How does a nanobody grip a surface where oily side chains sit among hydroxyls, charges and exposed backbone? This site on an ASCH domain-containing protein from Chlamydomonadales mixes all of them across helices, strands and loops, so a binder must cover hydrophobic groups without stranding polar ones. Every structure and mutation effect here comes from a computer model, and none is measured.

Target: MSEPSTTEGAAAAPPAPGGAAPRPPLFRDSSLMPTYLELIRSGAKTVEGRIRAGKWADVIPGDTFRFVSTTDAGVSVCCRATSVRQYDSFRAMLEGEGLQACLPGVSEVAQGVEVYRSIPGYREREAAEGVVAVGLQLLPPQEEEEGQEEQ

Starting nanobody: DVQLVESGGGLVQPGGSLRLSCAASGFTNLYDAVGWFRQAPGKEREFIGAIFWLGGSTYYADSEQGRFTISRDNSKNTLYLQMNSLRPEDTAVYYCAKFGPGLDIKFTAESVDYWGQGTLVTVSS

Numbering runs sequentially along each chain, without an antibody scheme. All mutations are in the binder, and each mutant is compared with its parent, the best design so far.

What does p.Tyr31Glu/p.Tyr59Ile do?

Prediction: Binding is predicted to diminish sharply. In the parent, CDR1's Tyr31 nestles against target Tyr36, Leu39, Leu103 and Val106 and hydrogen-bonds to the Pro104 backbone, while CDR2's Tyr59 meets target Pro34. The mutant cannot be placed reliably. A charge probably suits that oily patch poorly, though either mutation could be responsible.

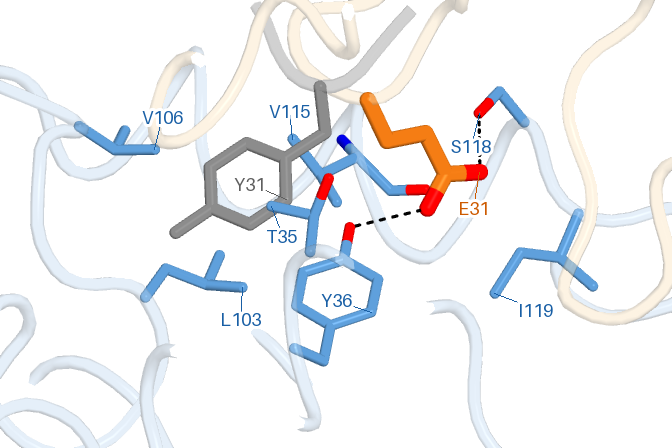
p.Tyr31Glu near target Tyr36, Leu103 and Val106, with the old side chain gray, the new orange and the target blue. Only one of the repeated predictions is pictured each time, with dashes for its possible hydrogen bonds; the text follows the consensus of the predictions, so the two can differ.

What about p.Gly100Arg in CDR3?

Prediction: This mutant is more likely to bind, by the model, and becomes the parent. Neither glycine nor arginine keeps a steady hold on the target here, so contacts leave the gain unexplained.

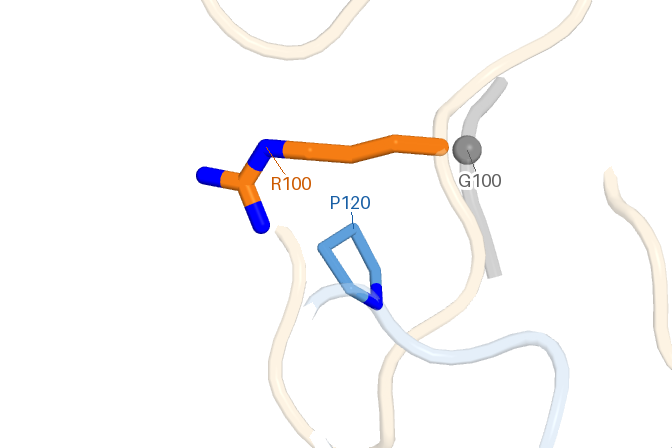
p.Gly100Arg with target Pro120.

How does p.Phe52Tyr/p.Ile105Leu fare?

Prediction: The pair is expected to reduce affinity greatly. CDR2's Phe52 covers target Met33, Pro34 and Thr35, whereas tyrosine keeps only Thr35, and binder Phe107 picks up Pro34. In CDR3, Leu105 preserves isoleucine's contacts with target Met33 and Thr70. That casts suspicion on the added hydroxyl without isolating it.

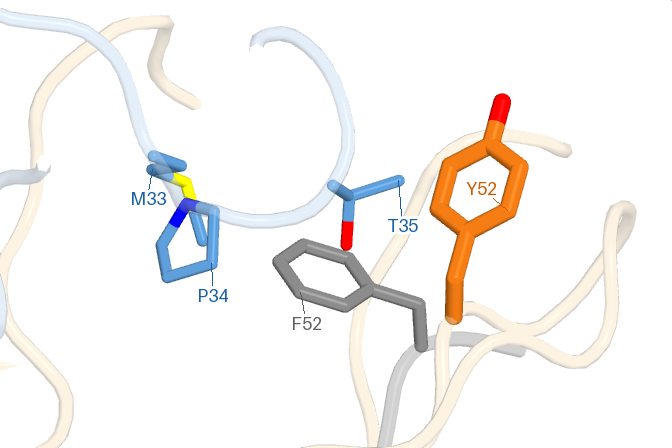
p.Phe52Tyr with target Met33, Pro34 and Thr35.

What happens with p.Tyr59Leu?

Prediction: By the model, binding becomes far less likely. The parent's Tyr59 rests on target Pro34 and hydrogen-bonds to the Thr35 backbone. Leucine offers neither ring nor hydroxyl, which may be why no dependable complex emerges.

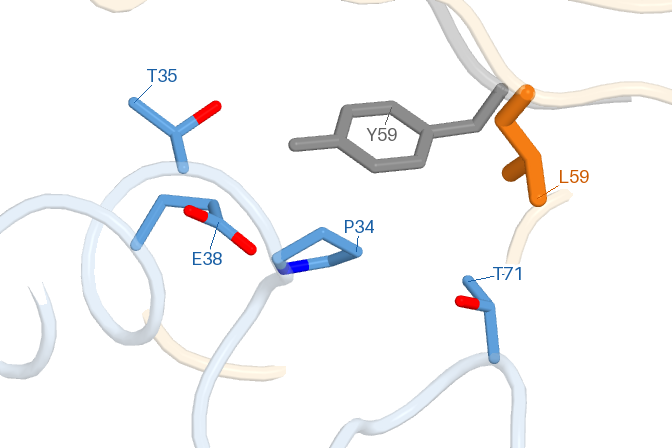
p.Tyr59Leu with target Pro34, Thr35, Glu38 and Thr71.

And p.Phe52Tyr/p.Leu103Pro?

Prediction: Expected affinity falls steeply, and the binder's placement is uncertain. CDR3's Leu103 normally touches target Tyr36 and Arg50 and shares a backbone hydrogen bond with Met33. Proline restricts the backbone and lacks an amide hydrogen, so it could disrupt that pairing, although Tyr52 is already suspect.

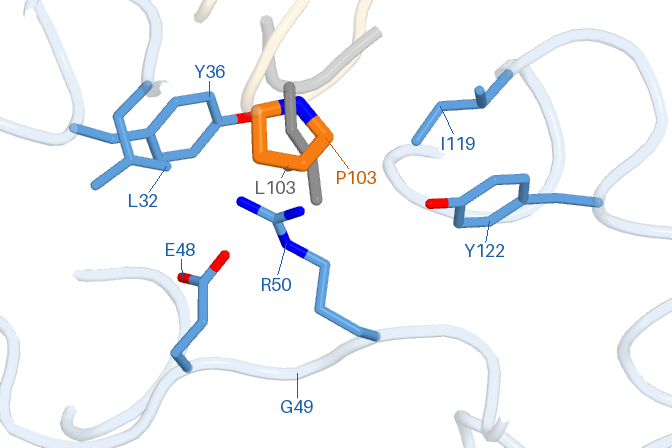
p.Leu103Pro with target Leu32, Tyr36 and Arg50.

Where does p.Tyr31Ile/p.Leu103Trp lead?

Prediction: It is predicted to diminish binding severely, leaving no trustworthy arrangement. Isoleucine lacks the hydroxyl that Tyr31 offers target Pro104, and tryptophan may be too bulky for leucine's spot beside target Tyr36 and Arg50. The two effects cannot be separated.

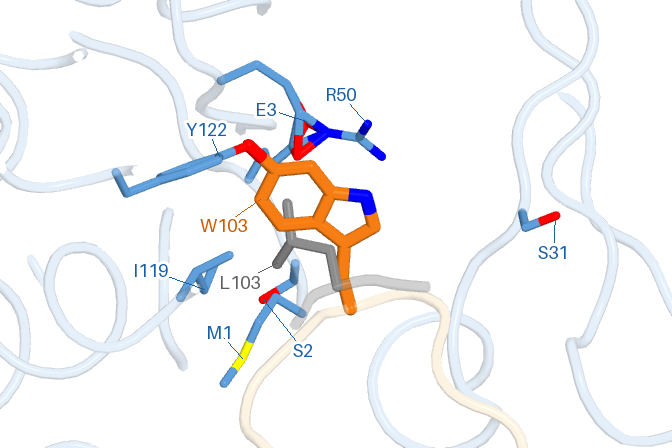
p.Leu103Trp with target Arg50, Ile119 and Tyr122.

Does p.Leu103Ile make a difference?

Prediction: It is expected to reduce affinity. The backbone bond to target Met33 and the Arg50 contact survive, but the side chain trades target Tyr36 for Ile119 and Tyr122. Since the two residues are isomers, the position of the branch seems to matter.

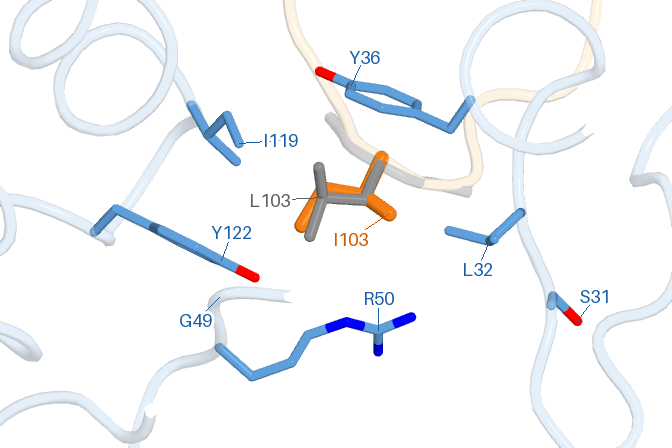
p.Leu103Ile with target Tyr36, Arg50, Ile119 and Tyr122.

What comes of p.Leu103Tyr/p.Ile105Met?

Prediction: The model makes this mutant less likely to bind. Tyr103 keeps leucine's contacts, adds target Leu32, Glu48, Ile119 and Tyr122, and hydrogen-bonds to the Gly49 backbone. Binder Met105 retains isoleucine's partners. The extra contacts do not explain a loss; burying a hydroxyl or ordering a flexible methionine might.

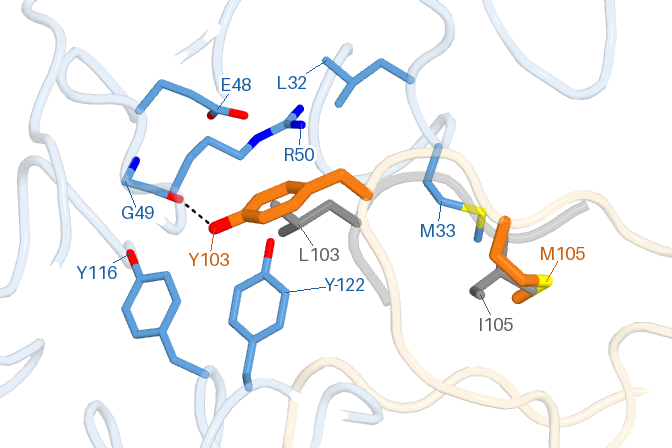
p.Leu103Tyr/p.Ile105Met with target Met33, Glu48, Gly49 and Tyr122.

How about p.Gly55Leu in CDR2?

Prediction: This mutation is predicted to boost binding and is carried forward. Glycine has no steady partner, while leucine reaches Leu39 on a target helix, plausibly shielding more hydrophobic surface from water.

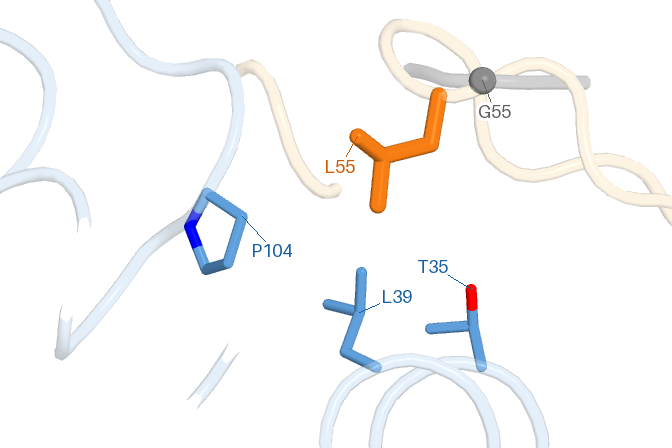
p.Gly55Leu with target Thr35, Leu39 and Pro104.

What follows from p.Leu54Val/p.Tyr59Arg?

Prediction: A large drop in affinity is expected. The parent's Leu54 lies against target loop residues Gly105 and Val106, and its Tyr59 against target Pro34. The mutant has no reliable placement. Valine's shorter reach or the exchange of a ring for a charge could each contribute.

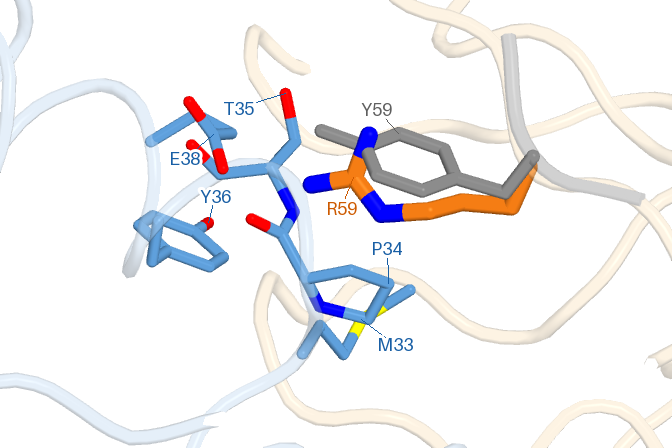
p.Tyr59Arg, laid onto the earlier design's pose, with target Pro34, Thr35 and Glu38.

What is the effect of p.Leu54Tyr?

Prediction: The mutant is far less likely to bind, by the model. Tyrosine gives up target Gly105 and Val106, and neighbouring binder Leu55 loses target Leu39, although binder Leu30 gains Val106. The larger ring may unseat this part of CDR2.

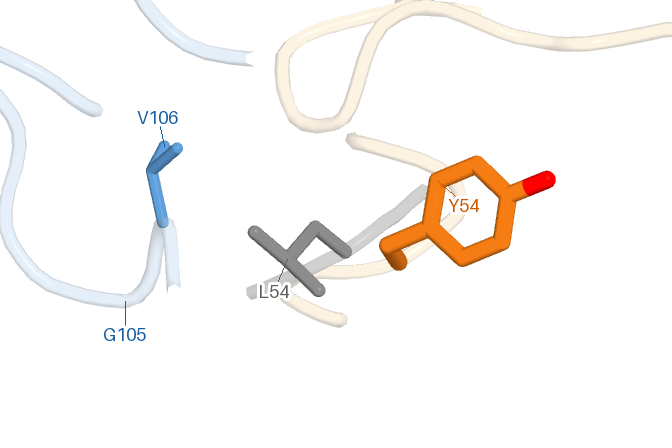
p.Leu54Tyr with target Gly105 and Val106.

How does p.Phe52His/p.Leu55Gln compare?

Prediction: Together they diminish predicted binding. His52 keeps target Thr35 but loses Met33, while Gln55 keeps target Leu39 and adds a hydrogen bond to the Pro104 backbone. Elsewhere, the binder gains contacts with target Thr71 but loses Gln111 and a hydrogen bond to Val115. The new polar bonds may not repay the lost hydrophobic contact.

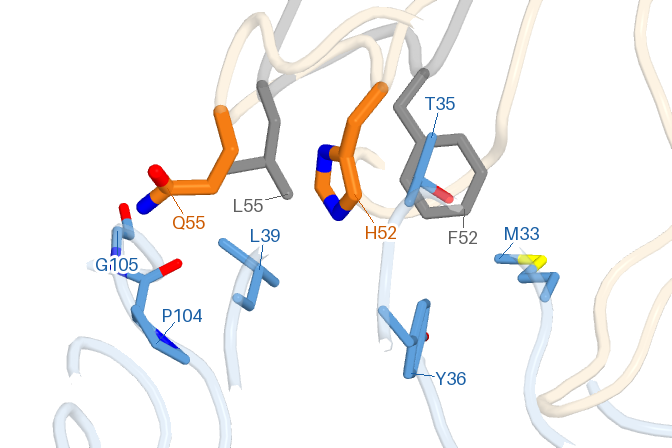
p.Phe52His/p.Leu55Gln with target Met33, Thr35, Leu39 and Pro104.

What does p.Gly102Ser/p.Leu103Phe bring?

Prediction: The pair is expected to enhance affinity, and both mutations join the parent. Ser102, like glycine, only grazes the target. Phe103 keeps the backbone bond to target Met33 and contacts with Tyr36, Arg50 and Ile119, adding Leu32, Tyr116 and Tyr122. Elsewhere, binder Tyr31 and Leu54 gain target Thr35 as binder Asn29 loses its hydrogen bonds. A nonpolar ring filling the pocket is the likeliest explanation, but serine may contribute.

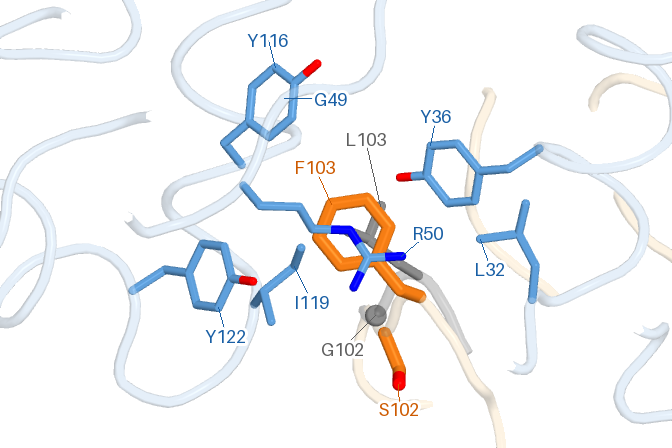
p.Gly102Ser/p.Leu103Phe with target Leu32, Tyr36, Tyr116 and Tyr122.

Does p.Phe107Leu in CDR3 matter?

Prediction: Modelled binding is about the same, so the parent stays. Phenylalanine leans on target Thr71, which leucine merely brushes, and binder Leu55 shifts from target Pro34 and Thr35 to Leu39. This ring appears dispensable.

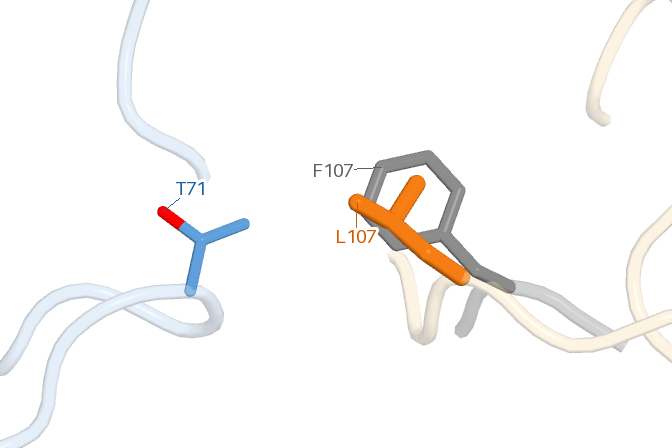
p.Phe107Leu with target Thr71.

What about p.Ala33Val in CDR1?

Prediction: Expected affinity hardly moves, and alanine is retained. Valine reaches target Met33, where alanine has no steady contact, but the added touch seems to be worth little.

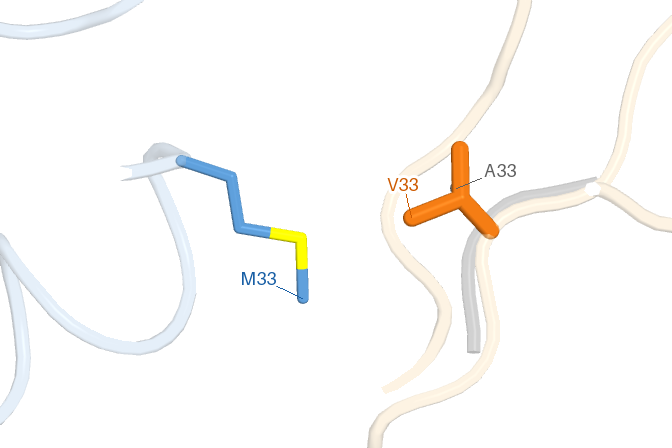
p.Ala33Val with target Met33.

And the combination p.Ala33Val/p.Leu54Tyr?

Prediction: Binding is predicted to diminish greatly. Val33 only skims target Met33, Tyr54 loses leucine's contact with target Thr35, and binder Phe52 trades target Pro34 and Thr71 for Thr35. Given how each mutation behaves alone, tyrosine is the probable cause.

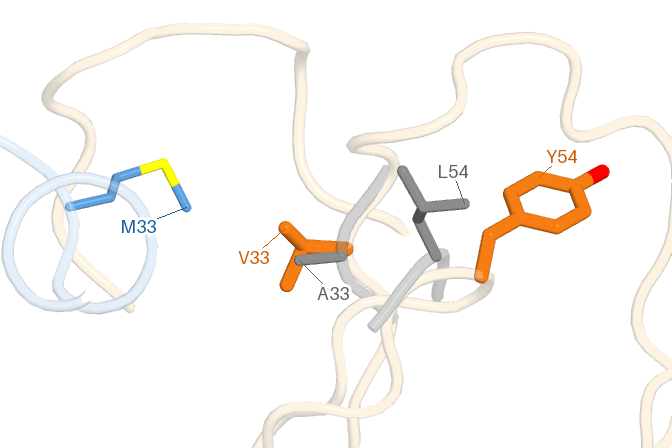
p.Ala33Val/p.Leu54Tyr with target Met33, the old binder laid onto the new pose.

What changes with p.Leu30Ile in CDR1?

Prediction: By the model, the mutant is about as likely to bind as its parent, and it is not kept. Isoleucine settles against target Gly105, which leucine only grazes, with no evident benefit.

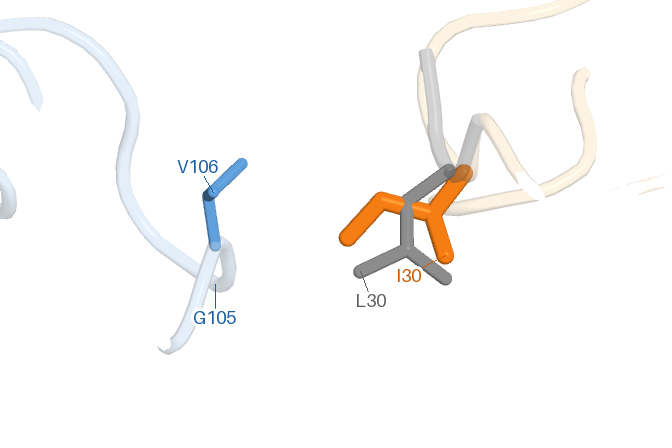
p.Leu30Ile with target Gly105 and Val106.

How does p.Ser102Phe/p.Asp104Gln fare?

Prediction: These CDR3 mutations are expected to reduce affinity sharply. The parent's Ser102 lies close to target Met33, Tyr36 and Ile119, and its Asp104 touches target Ser31. The mutant yields no convincing complex. Crowding by the new ring and loss of aspartate's charge are both possible causes.

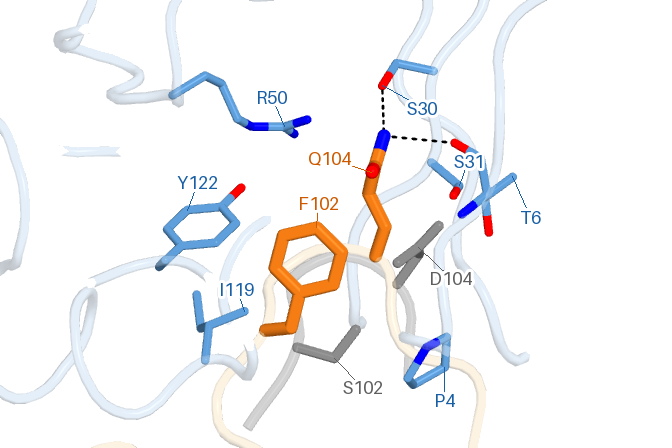
p.Ser102Phe/p.Asp104Gln with target Ser31, Arg50 and Ile119.

The best design overall carries p.Gly55Leu/p.Gly100Arg/p.Gly102Ser/p.Leu103Phe. It is predicted to bind far better than the starting nanobody, and its interface is modelled with confidence.

Final nanobody: DVQLVESGGGLVQPGGSLRLSCAASGFTNLYDAVGWFRQAPGKEREFIGAIFWLLGSTYYADSEQGRFTISRDNSKNTLYLQMNSLRPEDTAVYYCAKFRPSFDIKFTAESVDYWGQGTLVTVSS

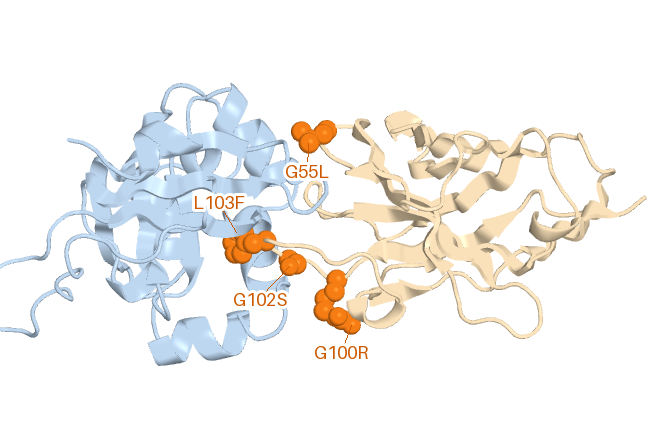
The final complex, with the target pale blue, the binder pale orange and side chains that differ from the start as orange spheres.

So what does this target want? The predictions favor a CDR3 that pairs its backbone with target Met33 and places a nonpolar ring, Phe103, among target Leu32, Tyr36, Arg50, Tyr116, Ile119 and Tyr122. That ring is favored alongside a small residue at binder position 102. Binder Arg100 also helps and touches target Pro120 in the final model, though its role is unclear. In CDR1, Tyr31 combines broad hydrophobic contact with a hydrogen bond to target Pro104, and both mutants that replace it fare badly, albeit with a second mutation.

In CDR2, the predictions favor Phe52, leucines at 54 and 55, and Tyr59, gathered around target Met33, Pro34, Thr35 and Thr71. Binder positions 30, 33 and 107 tolerate the modest hydrophobic swaps tried.

The clearest things to avoid are tyrosine at binder position 54, leucine at 59 and isoleucine at 103, each of which lowers predicted binding alone. More polar rings at 52, bulk at 102, glutamine at 104, and proline, tryptophan or tyrosine at 103 are suspect from paired mutations only. Added contacts alone are a poor guide here: the model seems to prefer hydrophobic side chains of fitting shape, with the existing tyrosines at 31 and 59 left in place.